Researcher: The target is an SRPBCC family protein from Evosea: MSTRVQKSAILNENIDKVWNVLRNFDFPSKIFPVIESSIIEGDSTPTTVGAIRVLKWKTGETNKQRLLELSDLSHKIIYELIESEQTAEVTAYISTIKLIRITESNQTLLTWESEFSADVKKDLINFESKSVSLNLQDLQKFFSK

The starting binder is an antibody Fv: VH: QVQLQESGPGLVKPSETLSLTCTVSGFDIRDNALHWVRQAPGKGLEWLGVIYYSGITFYNTPFTSRLTISVDTSKNQFSLKLSSVTAADTAVYYCARSLKRALQHWGQGTLVTVSS VL: EIVLTQSPDFQSVTPKEKVTITCRASQSVSKYLHWYQQKPDQSPKLLIKHASKLESGIPSRFSGSGSGTDFTLTINSLEAEDAATYYCQQSYFFVSTFGQGTKLEIK

Predicted structure:
Amino acid sequence: MSTRVQKSAILNENIDKVWNVLRNFDFPSKIFPVIESSIIEGDSTPTTVGAIRVLKWKTGETNKQRLLELSDLSHKIIYELIESEQTAEVTAYISTIKLIRITESNQTLLTWESEFSADVKKDLINFESKSVSLNLQDLQKFFSK
Amino acid sequence: QVQLQESGPGLVKPSETLSLTCTVSGFDIRDNALHWVRQAPGKGLEWLGVIYYSGITFYNTPFTSRLTISVDTSKNQFSLKLSSVTAADTAVYYCARSLKRALQHWGQGTLVTVSS
Amino acid sequence: EIVLTQSPDFQSVTPKEKVTITCRASQSVSKYLHWYQQKPDQSPKLLIKHASKLESGIPSRFSGSGSGTDFTLTINSLEAEDAATYYCQQSYFFVSTFGQGTKLEIK
């Protein structure tokens, strides 16, 4: 059974404009309607490797995620879940968002991958898979022009 | 002001599908987790399932083959369909909204009787 | 499936007494346990959320405690209006369950 979710979407915007938004680790509240707030904890900036973002969902739950990698060259961020009110059963969860330029149309290919530790329950994988799909739709709406 | 109101037929014949609608106001249905709970006469509360804004559903195990919860965002409604009903499905059905996974707001409930 | 077992099933109590109702989970639910009051012919009402947090508008005579598998609802000085059935509910993960209920009556 796969403990990985991998999805992709084409965004109707050039990669530089997409990256200028997504390279800021607090971006989720700007793009995803279900996120009430996305706040960088402490004195870190949204582009500081090691920064922690606190996400609050409109359903009231929060989690904390740490930025592990930000590559302007590769248009890639990697981050990990370090704290979750959604479930105490998630022991390890790492996500990667990467952009690739579609040169023919000057559009952006966005890939979103999440990897779970082997102790993850199937319901959480299913929830993540659906959530990533919705997040990709929200990204497409946000970058439609 | 948050309100939830159940509606649907009060009588359903055995083997048919029980269909209920919950109309909500005072919040955007797309940003919430919405539940169905039932209570057979003289019995305790039984959690049936939840639907999240994304359409993701989770059902109580005995109902996974018979229960469908869905949302209609244009009408600010979510619904329950329970197929192949029997007399054991006679109950008051409640819709509810959760915040931080506690069921904070409840509808008034609607009695559904399964009888020939 | 996480089973919640309440105790007692039924209790007849004198006004002004302290009442304790317990809820035991078959496995840990951390603090994701909630208490509801249901009076005859009414919808359930949230009393306590996340084991110990009193819901807004609920009298301070109600309190909750516990974590993991053992939880308690306490009514410090019972009033006549507290005659009702009380339910615990766990929401530790995506699938939720209720306890079987505890009915309180006034002597």

How do they meet?

Modeller: All structures and binding effects here are predictions, with no assay behind them. Binder residues are marked heavy or light and numbered sequentially along each chain, not by an antibody scheme.

Heavy Tyr52, Ile56 and Phe58 join light Phe94 around target Phe127, which lies on a helix. Heavy Tyr53 rests against target Val34, Trp57 and Leu134, and heavy Asp31 forms a salt bridge with target Lys58. In CDR-H3, heavy Lys100 pairs with target Glu85 and makes a backbone hydrogen bond with target Thr59, while heavy Arg101 hydrogen-bonds to the backbone of target Glu85 and Gln86. Each step is compared with the template, the best design so far.

Researcher: Heavy Phe58, in CDR-H2, lies against target Asp123 and Phe127. Does heavy F58W improve binding?

Modeller: No, it is a large predicted regression, and the template stays. The variant cannot be placed reliably, so its contacts are unknown. The larger indole may not fit where a phenyl ring does.

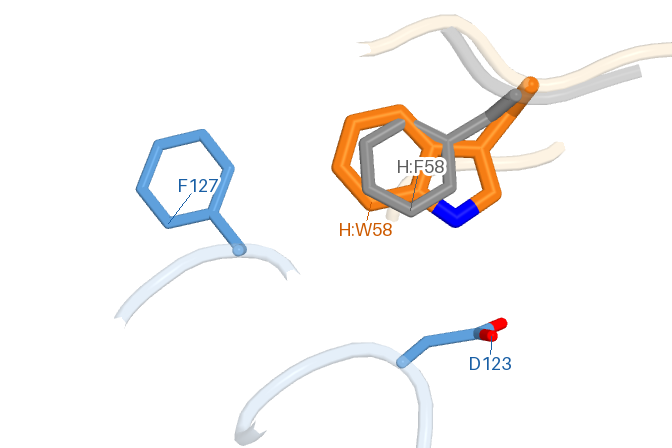
Heavy F58W by target Asp123 and Phe127, with the old side chain gray, the new one orange and target residues blue. Each close-up shows one of several predicted models, with close polar atoms joined by dashes; only those that persist from model to model count as bonds in the text.

Researcher: Heavy Asn32, in CDR-H1, only grazes target Thr59. How does binding shift, if at all, with heavy N32A?

Modeller: Predicted binding shifts upward, and N32A enters the template. Alanine also just grazes Thr59, but heavy Tyr53 now contacts and hydrogen-bonds to that threonine while leaving target Leu134, and heavy Ile56 reaches target Ser131. The smaller side chain may let the neighbouring loop settle differently.

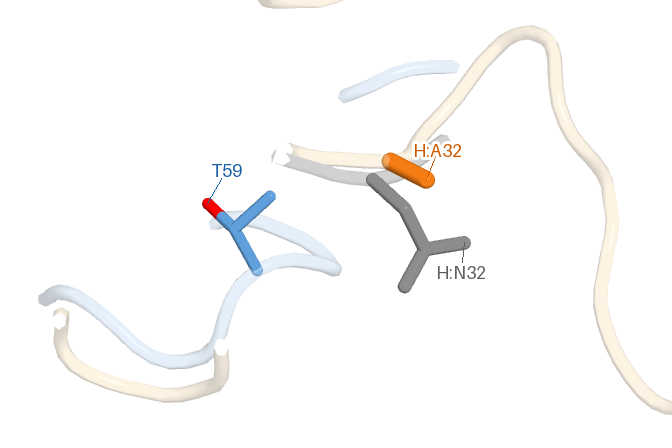
Heavy N32A beside target Thr59.

Researcher: On this template, heavy Phe58 still meets target Asp123 and Phe127. Say whether heavy F58W raises binding here.

Modeller: It doesn't; it lowers predicted binding sharply and is dropped. Again there is no trustworthy pose. The same result on both backgrounds suggests that tryptophan itself suits this spot poorly.

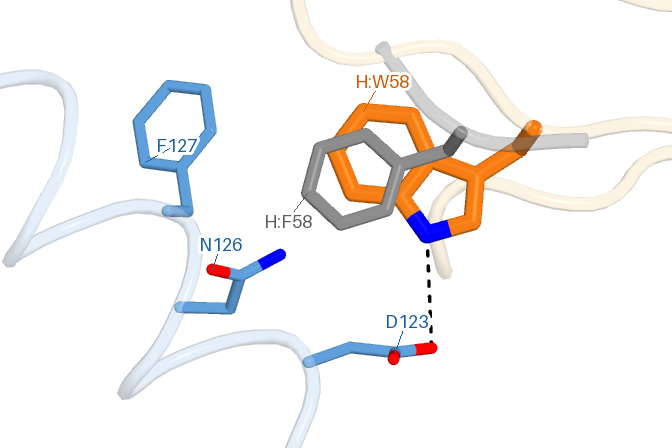
Heavy F58W with target Asp123, Asn126 and Phe127.

Researcher: Light Tyr92, in CDR-L3, currently rests on target Glu89. Is it correct that light Y92E outperforms the template?

Modeller: Correct; it is predicted to bind better, and Y92E is carried forward. The new glutamate sits near Glu89, where like charges should repel, so the local contact doesn't explain the gain.

Elsewhere, heavy Tyr53 moves its hydrogen bond from target Thr59 to Trp57 and regains target Leu134. Heavy Ser54 meets target Lys130, while heavy Ile56 loses target Ser131 and Leu134. A shift in how the antibody sits might contribute.

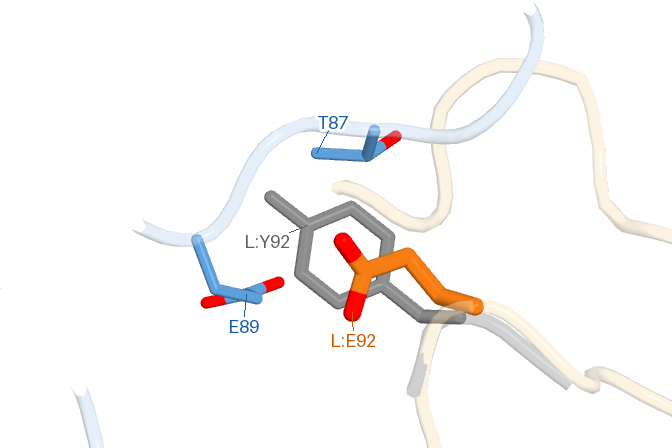
Light Y92E near target Thr87 and Glu89.

Researcher: Light Glu92 is near that like charge, and light Phe94 contacts target Asp123, Leu124 and Phe127. Does light E92L/F94K represent an improvement?

Modeller: No, the prediction is a severe regression with no dependable pose, and neither edit is kept. Putting a charged lysine against the target's leucine and phenylalanine is a plausible cause, but this step cannot separate the edits.

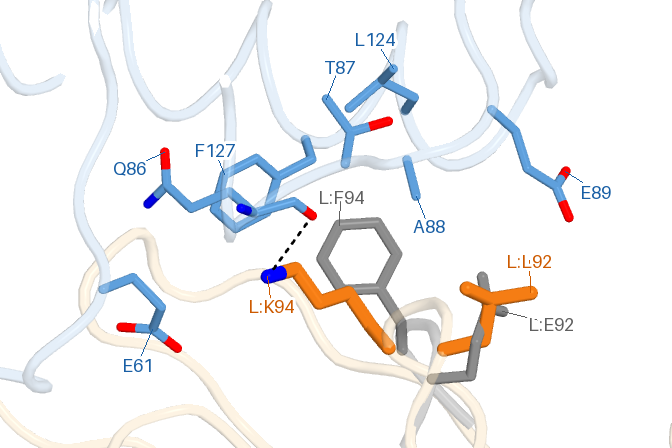
Light E92L/F94K with target residues including Glu89, Leu124 and Phe127.

Researcher: Heavy Arg97, at the base of CDR-H3, has only a glancing contact with target Lys58. How does binding shift with heavy R97W?

Modeller: It shifts far downward in the model, so the arginine stays. No reliable pose emerges to explain why. An arginine here often supports the shape of CDR-H3, which a bulky ring might disturb.

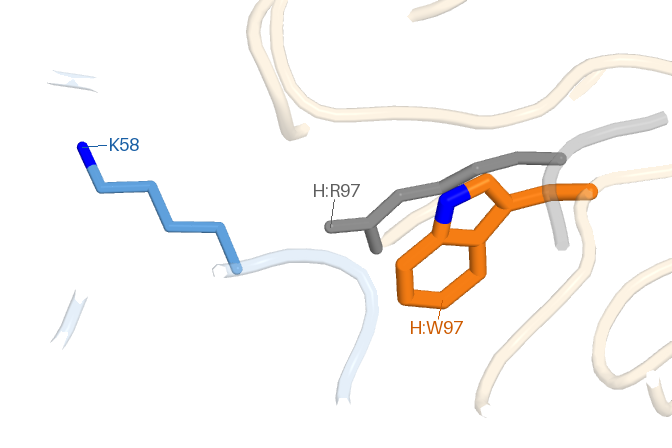
Heavy R97W near target Lys58.

Researcher: Heavy Ser54, in CDR-H2, sits against target Lys130. Say whether heavy S54T raises binding.

Modeller: It doesn't; computed binding falls steeply, and serine stays. Threonine touches target Phe127, Lys130 and Ser131, heavy Tyr53 gains Phe127, and light Glu92 is no longer close to target Glu89. These changes look favorable and don't account for the loss. Perhaps a branched side chain strains this turn of the loop.

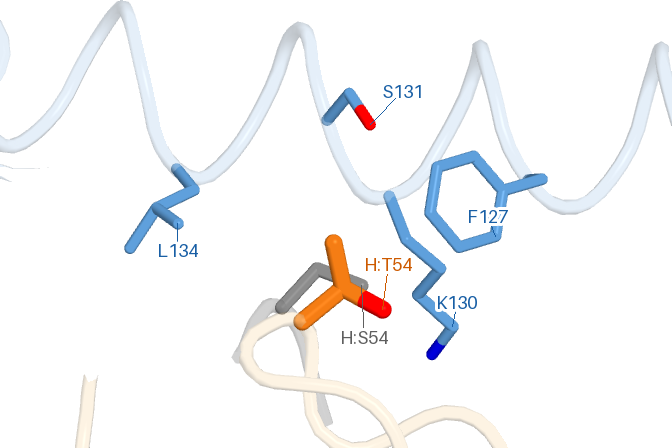
Heavy S54T with target Phe127, Lys130, Ser131 and Leu134.

Researcher: With heavy Ser54 on target Lys130, and heavy Phe58 on target Asp123 and Phe127, is it correct that heavy S54R/F58L outperforms the template?

Modeller: Incorrect; it is predicted to underperform by a wide margin, and the template stands. Heavy Arg54 forms a salt bridge with target Asp138, while heavy Leu58 keeps Phe127 but loses Asp123. Target Leu134 passes from heavy Tyr53 to heavy Ile56, which loses target Asn126, and light Phe93 loosens from target Lys121. Extra bulk at heavy 54, the missing ring at heavy 58, or both could outweigh the new charge pair.

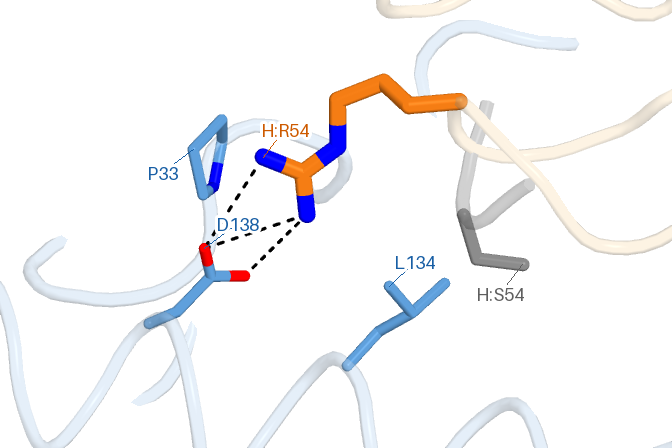
Heavy S54R with target Pro33, Leu134 and Asp138, the old binder laid onto the new pose.

Researcher: Heavy Asp31, in CDR-H1, touches target Val34 and forms its salt bridge with target Lys58. Heavy Gly55, in CDR-H2, has no consistent target contact. Does heavy D31Y/G55E improve binding?

Modeller: Yes, it is a predicted improvement, and both edits join the template. Heavy Tyr31 gives up the salt bridge but lies across target Pro33, Val34 and Lys58, and heavy Glu55 reaches target Leu134. Heavy Tyr53 gains target Phe127 while losing Leu134 and its hydrogen bond to target Trp57, and heavy Ser54 leaves target Lys130.

A ring covering nonpolar loop residues may be worth more than an exposed salt bridge, though neither edit can be credited alone.

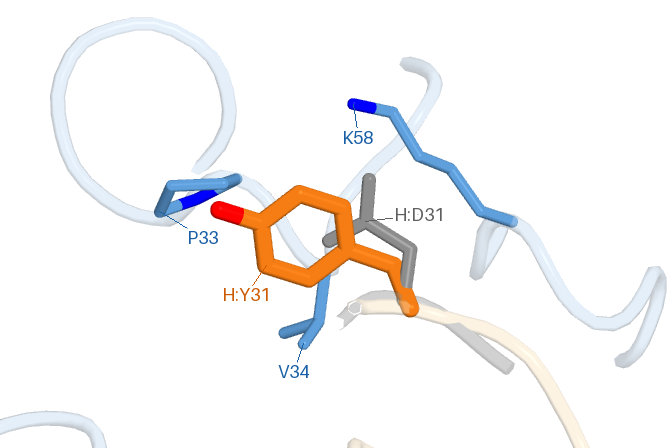
Heavy D31Y with target Pro33, Val34 and Lys58.

Researcher: Light Phe93, in CDR-L3, now only brushes target Lys121. How does binding shift, if at all, with light F93N?

Modeller: It doesn't shift appreciably in the prediction, so the template keeps phenylalanine. Asparagine makes only marginal contact with target Lys121 and Asp123. The ring apparently contributes little in this template.

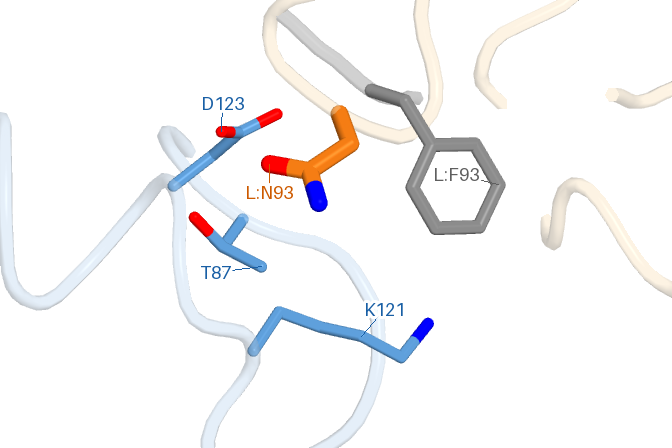
Light F93N near target Thr87, Lys121 and Asp123.

Researcher: Heavy Phe58 lies on target Asp123 and Phe127, and light Val95, in CDR-L3, just skims Asp123. Say whether heavy F58R/light V95K raises binding.

Modeller: It doesn't; it lowers modelled binding greatly, and both edits are dropped. Heavy Arg58 forms a salt bridge with Asp123 but loses Phe127. Light Lys95 finds no lasting contact, and light Glu92 gains target Ala88. The charge pair may be a poor substitute for aromatic packing, although the lysine could also be costly.

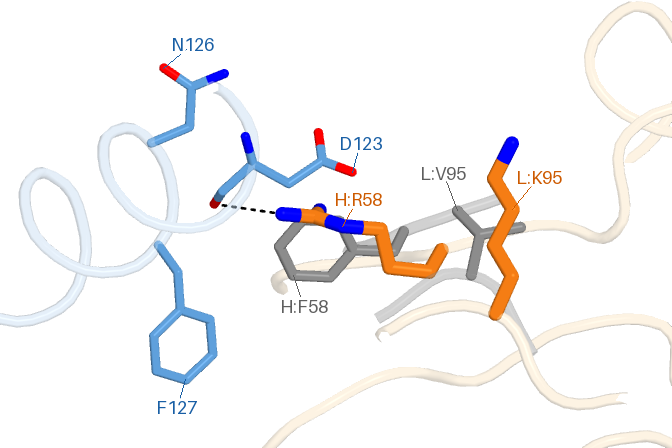
Heavy F58R/light V95K with target Asp123, Asn126 and Phe127.

Researcher: Light Phe94 nestles against target Asp123, Leu124 and Phe127. Is it correct that light F94T outperforms the template?

Modeller: Incorrect; its predicted binding is far weaker, and phenylalanine stays. Threonine touches and hydrogen-bonds to Asp123 but reaches neither Leu124 nor Phe127, and heavy Arg101 loses its packing against target Gln86. This patch probably needs a large hydrophobic side chain, which would also fit the step containing light F94K.

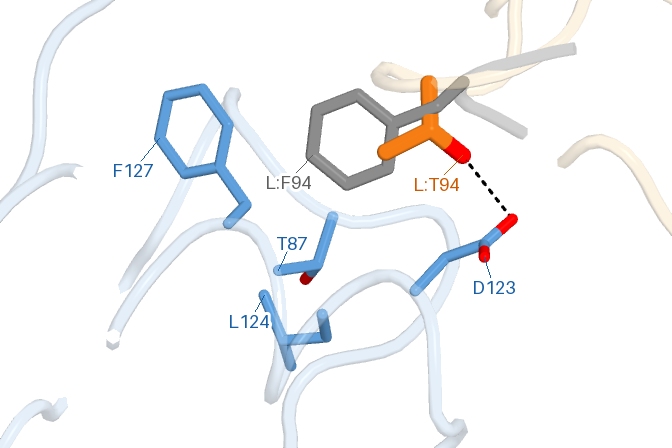
Light F94T with target Thr87, Asp123, Leu124 and Phe127.

Researcher: Heavy Tyr53, in CDR-H2, now contacts target Val34 and Phe127. Does heavy Y53H represent an improvement?

Modeller: No; expected binding is neither better nor worse, and the template is unchanged. Histidine keeps Val34 and loses Phe127, suggesting that a smaller ring is enough here.

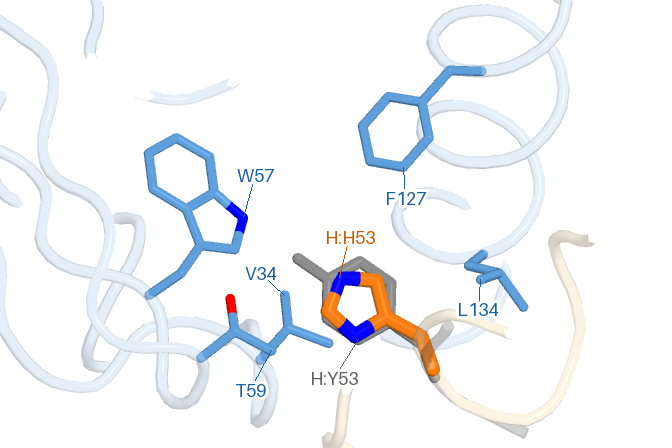
Heavy Y53H with target Val34, Trp57, Thr59, Phe127 and Leu134.

Researcher: Heavy Ile56, in CDR-H2, lies along target Phe127, Lys130 and Leu134. How does binding shift with heavy I56Y?

Modeller: It is predicted to shift downward, so isoleucine stays. Tyrosine keeps those contacts and adds target Ser131, but heavy Arg101 loses its hydrogen bond to the target Gln86 backbone, and light Phe94 loses target Leu124. The larger ring may nudge the antibody away from these distant contacts.

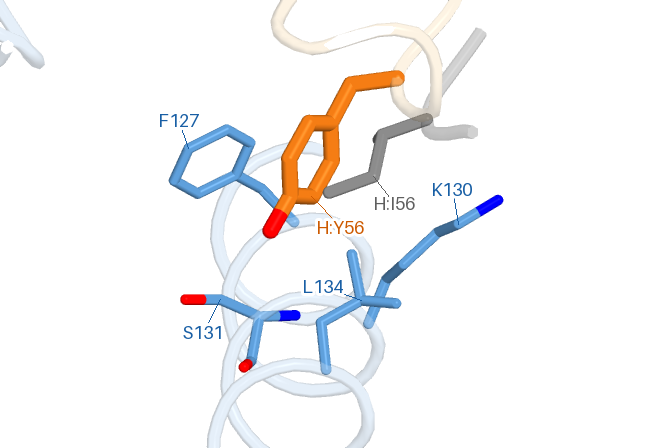
Heavy I56Y with target Phe127, Lys130, Ser131 and Leu134.

Researcher: Which design is best overall?

Modeller: The one carrying heavy D31Y/N32A/G55E and light Y92E. It is predicted to bind far better than the start, with a confidently modelled interface. Its sequence is: VH: QVQLQESGPGLVKPSETLSLTCTVSGFDIRYAALHWVRQAPGKGLEWLGVIYYSEITFYNTPFTSRLTISVDTSKNQFSLKLSSVTAADTAVYYCARSLKRALQHWGQGTLVTVSS VL: EIVLTQSPDFQSVTPKEKVTITCRASQSVSKYLHWYQQKPDQSPKLLIKHASKLESGIPSRFSGSGSGTDFTLTINSLEAEDAATYYCQQSEFFVSTFGQGTKLEIK

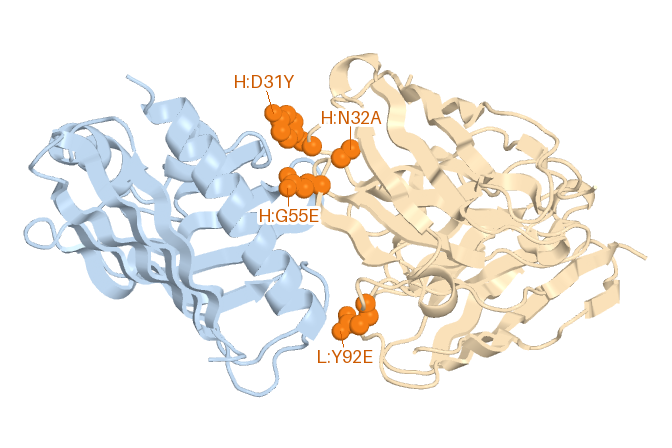
The whole final complex, with the target pale blue, the binder pale orange and side chains that differ from the start as orange spheres.

Researcher: What does this target want from a binder?

Modeller: The predictions favor hydrophobic packing around target Phe127, with phenylalanine at heavy 58 and light 94, tyrosine at heavy 52 and isoleucine at heavy 56. Heavy Lys100 and Arg101 supply a salt bridge and backbone hydrogen bonds to the target loops, though neither they nor heavy Tyr52 are varied here.

They also favor a small alanine at heavy 32, glutamate at light 92 for unclear reasons, and, as a pair, heavy Tyr31 over target Pro33 and Val34 with heavy Glu55 at target Leu134. Heavy 53 tolerates histidine, and light 93 asparagine.

They disfavor extra bulk at heavy 54, 56 and 58, tryptophan at heavy 97, and trading the central phenylalanines for polar or charged side chains, even ones that bond with target Asp123.